Designing an antibody against a Deinococcus putative gamma-glutamylcyclotransferase

The surface this binder covers on its target, a putative gamma-glutamylcyclotransferase from Deinococcus, is mostly loops, with stretches of helix and strand and many charged side chains. The binder is an antibody Fv. Every structure and binding effect here is computed, and none is measured.

Target sequence: MTPQPTHVFVYGTLMPGERNAHLTAAGVPQAQPATLRGFTLYHLHPEAYPALRPGPAEAQVRGVLLTYGPEAWAAALPQLDELEGVDEQPPLYTREVATLQLDSGEEVAAWVYIYARPDRLAQPGAVPVAGGDWRAAPHRERPAAGER

Starting binder: VH: DVQLQESGPSLVKPSQTLSLTCSVTGDSIEDDFWSWIRKFPGNRLEYMGYVFYEEDPNYNPSLKSRISITRDTSKNQYYLDLNSVTTEDTATYYCANDWHRYWGQGTLVTVSA VL: DIVLTQSPATLSVTPGNSVSLSCRASQSVRNELHWYQQKSHESPRLLIKYQNRRASGIPSRFRGRGRGTRFRLSINSVETEDFGMYFCQQIHEQPITFGGGTKLEIK

Predicted starting complex, target first:
Amino acid sequence: MTPQPTHVFVYGTLMPGERNAHLTAAGVPQAQPATLRGFTLYHLHPEAYPALRPGPAEAQVRGVLLTYGPEAWAAALPQLDELEGVDEQPPLYTREVATLQLDSGEEVAAWVYIYARPDRLAQPGAVPVAGGDWRAAPHRERPAAGER
Amino acid sequence: DVQLQESGPSLVKPSQTLSLTCSVTGDSIEDDFWSWIRKFPGNRLEYMGYVFYEEDPNYNPSLKSRISITRDTSKNQYYLDLNSVTTEDTATYYCANDWHRYWGQGTLVTVSA
Amino acid sequence: DIVLTQSPATLSVTPGNSVSLSCRASQSVRNELHWYQQKSHESPRLLIKYQNRRASGIPSRFRGRGRGTRFRLSINSVETEDFGMYFCQQIHEQPITFGGGTKLEIK
């Protein structure tokens, strides 16, 4: 059996500086910029969270690789699965292994949460994120001044 | 700094179309999501739908055969049309922006013969 | 559709005392639950977003907690301006839905 990675690729609300960043901070993971190829990223309105789906081979998504130590990962994984609704019926996201490319050109296998309700994308409010970078999406909800 | 204000008739007869305008000041409606929400007698709130920039509007499925939300960016206004109204459509109607931080004052529309 | 059930329907309180309002979802909404206040003759006002984040300008006596299906809004040391209706709202999945409201009134 291939060893399972202790890394996760985050590309939306879980990224550092985004509204759910506190949910990935436990275990103090190392954070590195990373790119996922062959996927398309959507913003879902009014839900205010992303949908990541397989897309054309040239499509890419920009995000962050979070690397945990083994004990920290064992604690984080069930919490991330709960947040991402892996056990909902139908699931909100599924967790899969994918290959990321770091800025150095190095390739790393990591867990990725893939949106599992594709019928939602046929409905209005599924807005493609140009350039595949959630942080550049002008319509995403951002923390406002004075919010905690 | 964003302000929204609803306008339109306060009385509409059954089977007619209820038409309301939301006038927005302090920001442009071009790049944001602009919603309609109504509050029935008895305090039940219903999210009706929104209009977004160049995308198709998004409607509550319970209303999708009767509702139209449109916009006019040159007037900085967006609109609600609700067809074939009944007395069950009597409510206070609000316009609100995409994160519901800013709401209009609300306008009571009574549907009565 | 996700049904949000608020309890109690009415809560009478003497100013200075603390209260807690309940919102229960028919299925998980994760942390995607908001709270609104509506005073008499006013429009709704956003209080809490994402179960525990106060909106801009909201006093610290308002606190939210919960996740999944069970949520609470606490108001510590209720002030006279706090009386009115309180609604929860989920944005986890369409259609967006609201709870039936809790009326906070003076005892």
């Amino acid at each position: 059996m291939t060893p399972q990675p202790t890394h996760v690729f985050v590309y939306g609300t879980l990224m550092p500086g985004e509204r759910n960043a506190h949910l990935t901070a436990a275990g103090v993971p190392q954070a590195q910029p990373a790119t996922l190829r062959g996927f398309t990223l959507y913003h879902l309105h009014p839900e205010a969270y992303p949908a990541l789906r397989p897309g054309p081979a040239e499509a890419q998504v920009r995000g962050v690789l979070l690397t945990y130590g083994p004990e920290a990962w064992a604690a984080a994984l069930p919490q991330l699965d709960e947040l991402e609704g892996v056990d909902e019926q139908p699931p909100l996201y599924t967790r899969e292994v994918a290959t990321l490319q770091l800025d150095s050109g190095e390739e790393v296998a990591a867990w990725v949460y893939i949106y599992a309700r594709p019928d939602r994308l046929a409905q209005p409010g599924a807005v493609p994120v140009a350039g595949g970078d959630w942080r550049a999406a002008p319509h995403r909800e951002r923390p406002a001044a004075g919010e905690r | 700094d964003v302000q929204l204000q609803e306008s339109g008739p306060s009385l509409v007869k059954p089977s007619q179309t209820l038409s309301l305008t939301c006038s927005v000041t302090g920001d442009s409606i071009e790049d944001d999501f602009w919603s309609w929400i109504r509050k029935f007698p008895g305090n039940r709130l219903e999210y009706m739908g929104y209009v977004f920039y160049e995308e198709d509007p998004n409607y509550n499925p319970s209303l999708k055969s009767r509702i139209s939300i449109t916009r006019d960016t040159s007037k900085n206004q967006y609109y609600l049309d609700l067809n074939s109204v009944t007395t069950e459509d009597t409510a206070t109607y609000y316009c609100a922006n995409d994160w519901h931080r800013y709401w209009g004052q609300g306008t009571l529309v009574t549907v009565s013969a | 559709d996700i049904v949000l059930t608020q309890s109690p329907a009415t809560l009478s309180v003497t100013p200075g005392n603390s209260v807690s309002l309940s919102c229960r979802a028919s299925q998980s909404v994760r942390n995607e639950l908001h709270w609104y206040q509506q005073k008499s003759h006013e429009s709704p006002r956003l209080l809490i977003k994402y179960q525990n984040r106060r909106a801009s300008g909201i006093p610290s006596r308002f606190r939210g907690r919960g996740r999944g299906t069970r949520f609470r809004l606490s108001i510590n040391s209720v002030e006279t301006e706090d009386f009115g209706m309180y609604f929860c709202q989920q944005i986890h999945e369409q259609p967006i839905t609201f709870g039936g409201g809790t009326k906070l009134e003076i005892k």

H: and L: mark the binder's heavy and light chains, and unprefixed residues belong to the target. Numbering is sequential along each chain and follows no antibody scheme. Each variant is compared with the parent, the best design so far.

Q: Is H:Trp99Lys/L:Arg53Glu predicted to weaken or strengthen the binder's grip?

A: Neither. The modelled grip is essentially unchanged, and the parent stays. In CDR-H3, H:Trp99 lies against His45, Ala48, Arg140 and Glu141, whereas lysine only grazes Pro138 and Glu141. In CDR-L2, L:Arg53 rests against Arg19, while glutamate forms a salt bridge with Arg148. That pairing may offset the lost ring and other losses, including the salt bridge from L:Lys49 to Glu147.

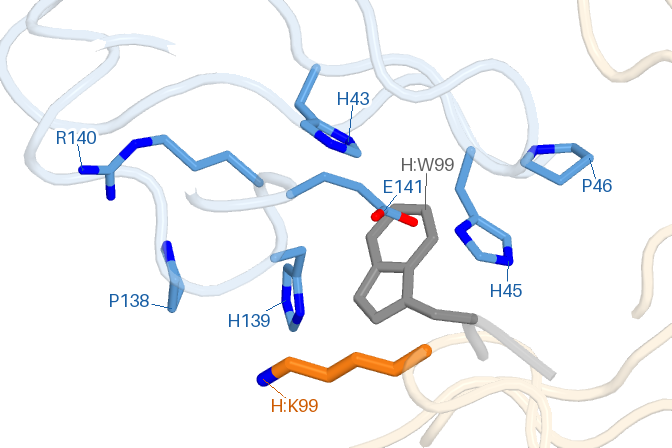
H:Trp99Lys near His45, Pro138 and Glu141, with the old side chain gray, the new one orange and target residues blue. Each close-up shows one of several predicted models, with close polar atoms joined by dashes; the text follows the consensus of the predictions, so the two can differ.

Q: Does H:Trp99Arg/L:Glu32Asn give the target a stronger partner than the parent?

A: No, a weaker one is predicted. The variant cannot be placed reliably, so its contacts are unknown. It gives up the tryptophan ring and the charge of L:Glu32, a CDR-L1 residue touching Tyr49. Since lysine at H:99 came with no net loss, the missing ring may not be the whole explanation.

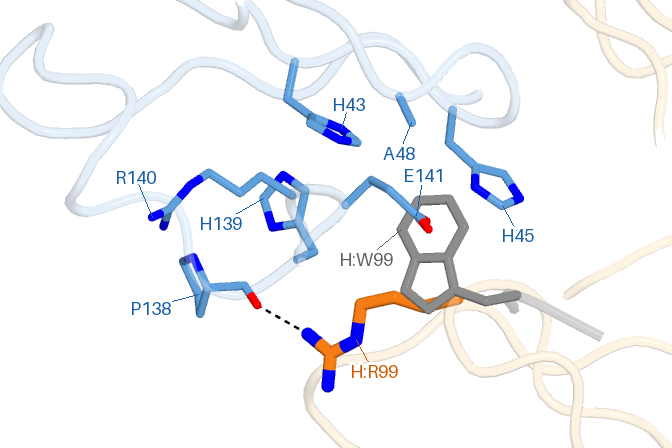
H:Trp99Arg near His45, Ala48, Arg140 and Glu141.

Q: Suppose H:Tyr50Arg/L:Ser56Arg is introduced. What happens to binding?

A: It is predicted to weaken greatly. In CDR-H2, H:Tyr50 leans on His45 and hydrogen-bonds to its backbone, while L:Ser56 in CDR-L2 bonds to the Ala145 backbone. Long, charged arginines may fit neither spot, though no dependable model of the complex emerges to show it.

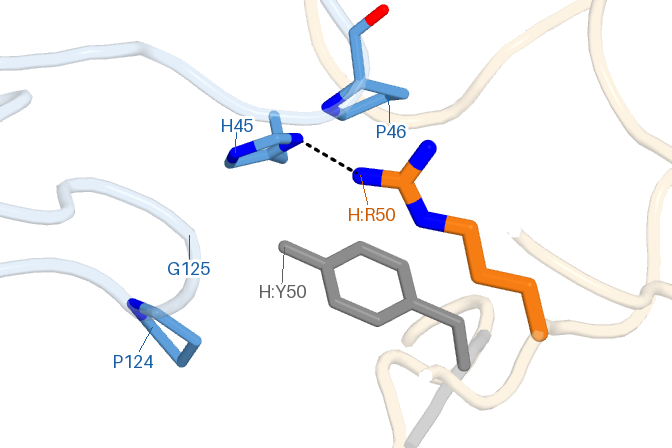
H:Tyr50Arg near His45, Pro46 and Pro124.

Q: Is the interaction likely to be reinforced by H:Tyr50Arg/L:Arg30Ala?

A: No, it is expected to be severely undermined, and the binding arrangement is uncertain. Besides the tyrosine, this variant loses L:Arg30 of CDR-L1, which hydrogen-bonds to the Leu83 backbone and lies along Leu92. Alanine has little of that reach.

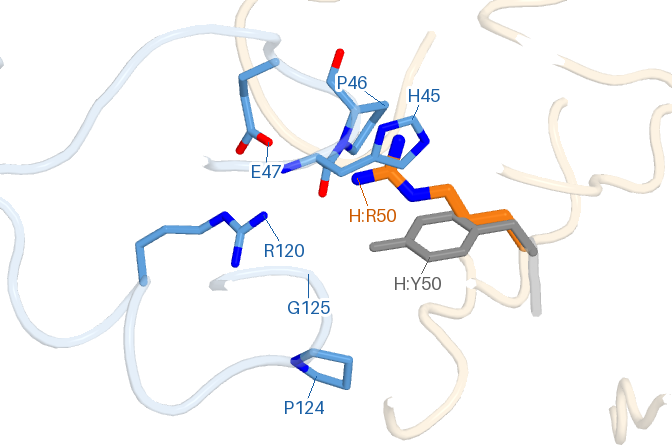
H:Tyr50Arg near His45, Pro46 and Arg120, with the variant laid onto the parent's pose.

Q: Is H:Asn58Ser/L:Tyr50Lys an improvement over the parent?

A: No, it is a predicted step backward, with no trustworthy placement. H:Asn58 in CDR-H2 touches Pro124 and bonds to its backbone, which a shorter serine may fail to reach. L:Tyr50 in CDR-L2 lies against Arg19 and Glu141 and hydrogen-bonds to both. Lysine could suit Glu141 but might repel Arg19.

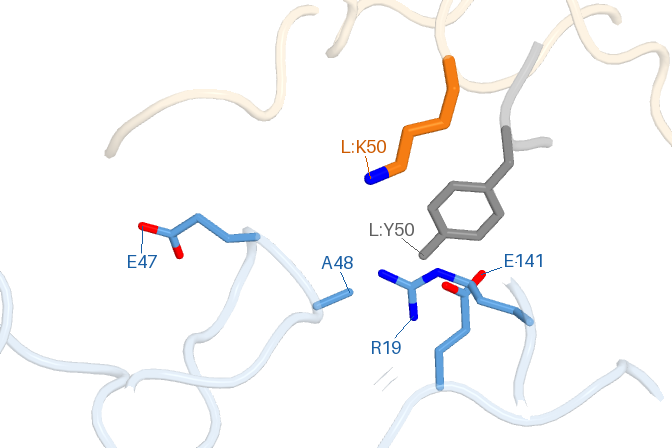
L:Tyr50Lys near Arg19 and Glu141.

Q: Claim: H:Asp98Asn/L:Arg30Gln and the parent bind about equally. True or false?

A: False; the variant is predicted to bind far worse. H:Asp98 in CDR-H3 sits against His45, and asparagine keeps its size but drops its charge. Glutamine at L:30 removes a positive charge from an acidic neighbourhood. Either loss could matter, and the model is too uncertain to separate them.

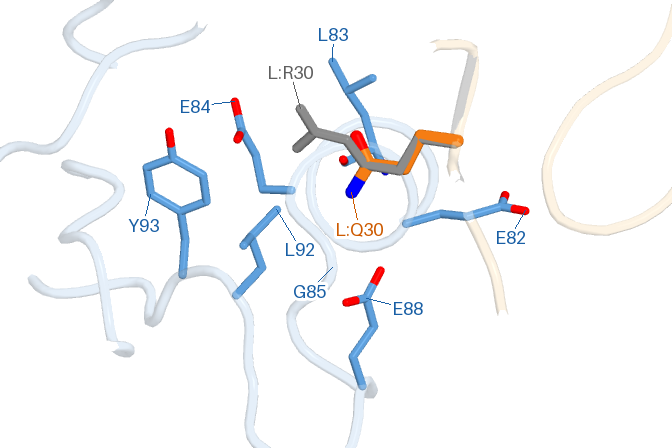
L:Arg30Gln near Leu83, Glu84, Glu88 and Leu92, with the variant laid onto the parent's pose.

Q: Does H:Asp98Glu/L:Arg53Leu weaken or strengthen the grip?

A: It weakens the predicted grip sharply and leaves the binder's position unresolved. Glutamate keeps the charge beside His45 but adds length, and leucine puts a nonpolar group where L:Arg53 meets Arg19. Together with the asparagine result, this suggests that H:98 needs both the size and the charge of aspartate, although neither substitution is tested alone.

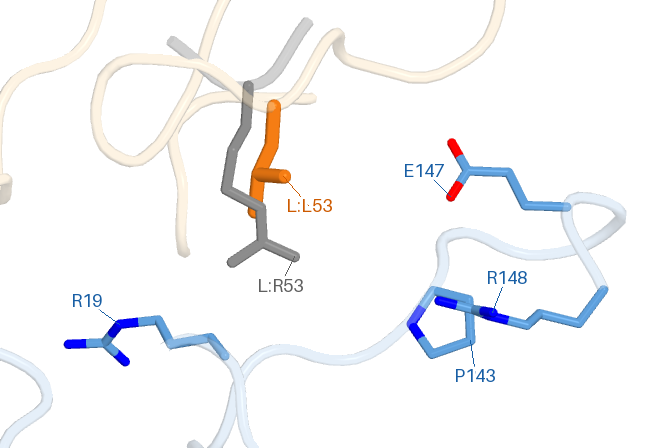
L:Arg53Leu near Arg19, Glu147 and Arg148.

Q: Could H:Tyr50Arg/L:Ile96Met give the target a stronger partner?

A: No, the prediction is a much weaker one, without a reliable complex. L:Ile96 in CDR-L3 rests on Pro46, where flexible methionine may fit less snugly. H:Tyr50Arg now accompanies a large drop with three different companions, so arginine beside His45 is the likely common cause.

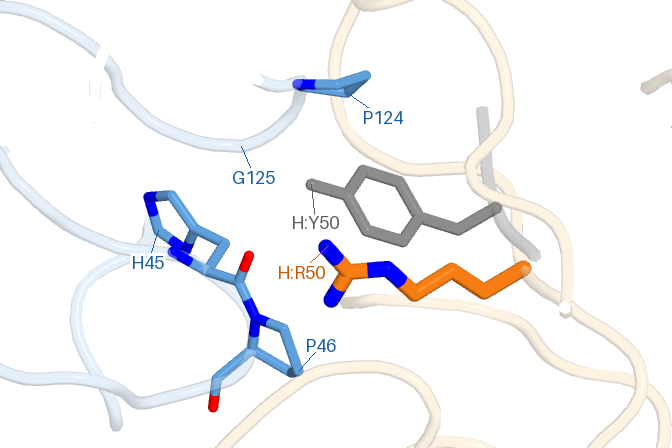
H:Tyr50Arg near His45, Pro46 and Gly125.

Q: What happens to binding if H:Trp99Gly/L:Glu32Thr is introduced?

A: It is expected to fall steeply. Glycine removes the whole side chain that spans His45 to Glu141 and may loosen CDR-H3, while threonine shortens and neutralizes the residue beside Tyr49. With no credible placement, these explanations remain inferences.

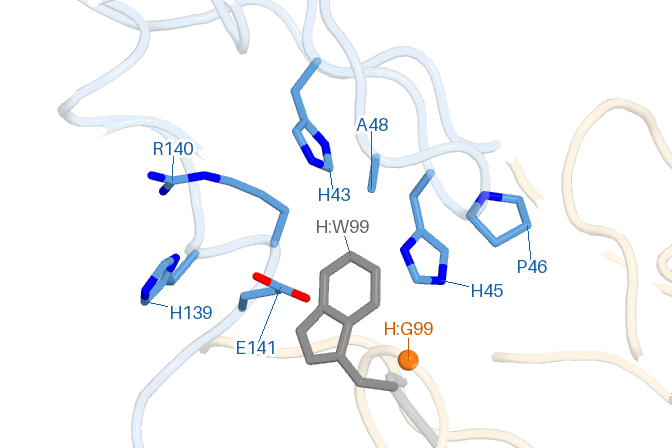
H:Trp99Gly near His45, Ala48, Arg140 and Glu141.

Q: Is H:Arg101Tyr/L:Ala55Glu likely to reinforce the interaction?

A: No, the prediction leaves it about as it is, and the parent stays. H:Arg101 in CDR-H3 loses its salt bridge with Glu147, and tyrosine merely brushes Glu141. L:Ala55 in CDR-L2 skims Glu147, while glutamate finds no lasting contact. The binder shifts, bringing L:Arg30 against Glu88 and L:Ile91 against Pro46, which may compensate.

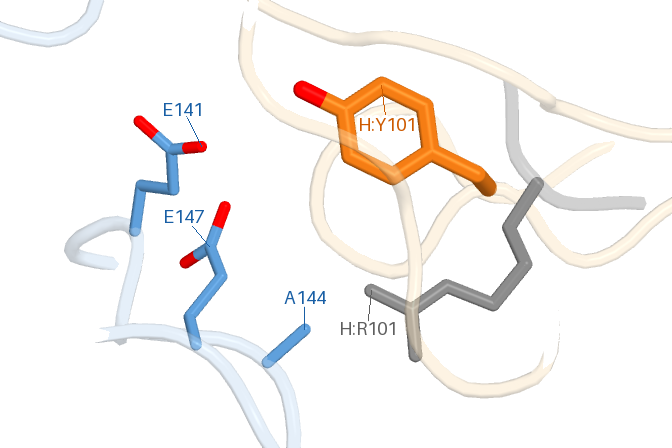
H:Arg101Tyr near Glu141, Ala144 and Glu147.

Q: Does L:Ala55Met/L:Ile91Arg improve on the parent?

A: Yes, it is a predicted improvement and becomes the parent. L:Ile91 in CDR-L3 only grazes Pro46 and Glu47, whereas arginine can donate a hydrogen bond and reaches the Pro46 backbone. L:Met55 makes no consistent contact, so arginine is the more plausible contributor, though it is not isolated. Elsewhere, H:Tyr50 gains contact with Pro46, H:Asn58 bonds to the His45 backbone, and H:Trp99 bonds to Glu141 as L:Tyr50 loses that bond.

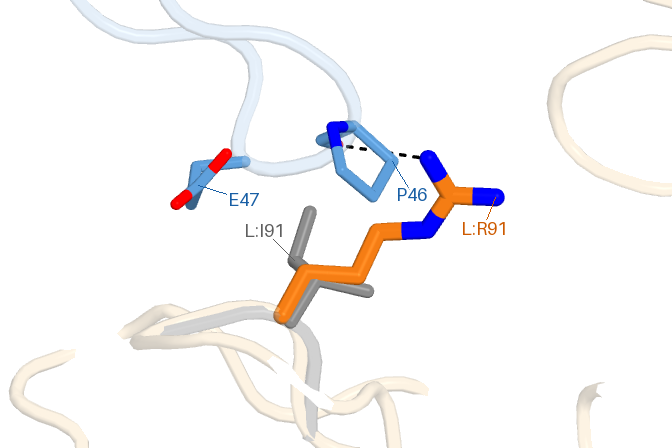
L:Ile91Arg near Pro46 and Glu47.

Q: Claim: L:Val29Gly/L:Arg53Glu binds about as well as the parent. True or false?

A: False; it is predicted to bind better and becomes the parent. L:Val29 in CDR-L1 has no stable contact, and glycine just brushes Glu88. L:Arg53, which in this parent touches Ala144 and bonds to the Arg142 backbone, gives way to a glutamate with no persistent partner. These contacts alone do not explain the gain. However, the binder shifts, and L:Arg30 now bonds to Thr13 and lies against Tyr49, despite nearing the like-charged Arg19. Glycine's flexibility may help its neighbour settle there.

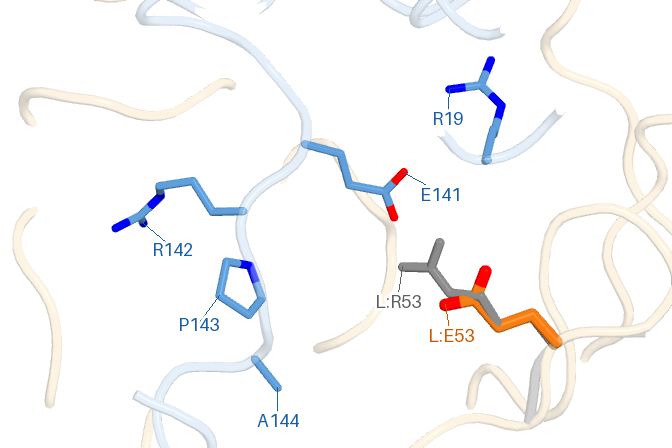
L:Arg53Glu near Arg19, Arg142 and Ala144.

Q: Does H:Tyr50His/L:Tyr50Leu weaken or strengthen the grip?

A: It weakens it in the prediction, so the parent stays. Histidine still touches Pro46, leucine still lies against Arg19 and Glu141, and H:Asp31 even gains a hydrogen bond to His139. The contacts therefore leave the loss unexplained. The smaller side chains may fill these sites less well than tyrosine does.

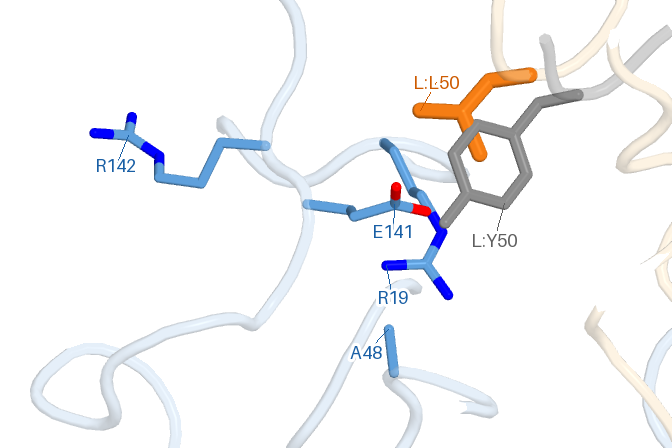
L:Tyr50Leu near Arg19, Ala48 and Glu141.

Q: Does L:His92Ser/L:Glu93Arg give the target a stronger partner than the parent?

A: Yes, a stronger partner is predicted, and it becomes the parent. Both positions are in CDR-L3. L:92 keeps its hydrogen bond to Tyr49, made through the binder's backbone. L:Glu93 pairs with Arg117 but sits near the like-charged Glu88. Arginine reverses this, pairing with Glu88 and approaching Arg117, and it also lies along Leu92. The L:Gly29 backbone now bonds to Glu88, and L:Glu32 meets Arg19. Better engagement of Glu88 plausibly helps, though serine may contribute too.

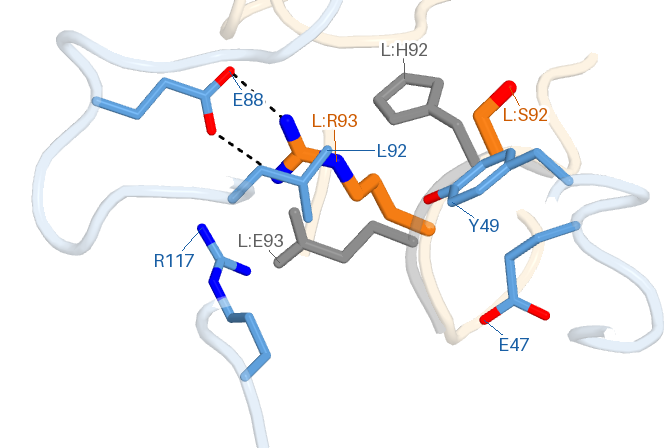
L:His92Ser/L:Glu93Arg near Tyr49, Glu88, Leu92 and Arg117.

The best design overall carries L:Val29Gly/L:Arg53Glu/L:Ala55Met/L:Ile91Arg/L:His92Ser/L:Glu93Arg, with the heavy chain unchanged. It is predicted to bind far better than the starting design, and its interface is modelled with confidence.

Final binder: VH: DVQLQESGPSLVKPSQTLSLTCSVTGDSIEDDFWSWIRKFPGNRLEYMGYVFYEEDPNYNPSLKSRISITRDTSKNQYYLDLNSVTTEDTATYYCANDWHRYWGQGTLVTVSA VL: DIVLTQSPATLSVTPGNSVSLSCRASQSGRNELHWYQQKSHESPRLLIKYQNERMSGIPSRFRGRGRGTRFRLSINSVETEDFGMYFCQQRSRQPITFGGGTKLEIK

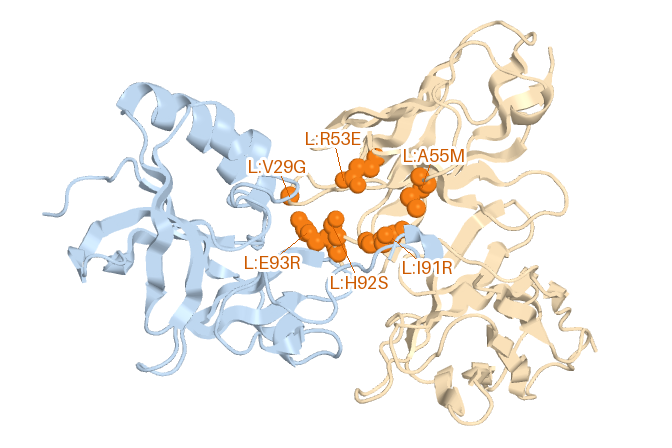
The whole final complex, with the target pale blue, the binder pale orange and side chains that differ from the start as orange spheres.

The predictions favor covering His45, Pro46 and His139 with aromatic and nonpolar side chains, supplied by H:Phe33, H:Tyr50, H:Phe52 and L:Ile96, with the short, acidic H:Asp98 bonding to His45. Around Glu141 they favor H:Trp99, L:Tyr50 and the positive L:Lys49, while L:Glu32 pairs with Arg19.

The target's acidic stretch appears to want arginines: L:Arg67 for Glu82, L:Arg30 for Glu84 and L:Arg93 for Glu88. The last two also lay their long side chains against Leu92. Glycine at L:29 and serine at L:92 suffice for bonds made through the backbone. L:Arg91 arrives with a predicted gain, although its bond to Pro46 is not evident in the final model.

Above all, the predictions argue against arginine at H:50. Because substitutions come in pairs, the other warnings are more tentative: avoid replacing H:Asp98, L:Arg30, L:Glu32 or L:Tyr50, and avoid stripping H:99 down to glycine.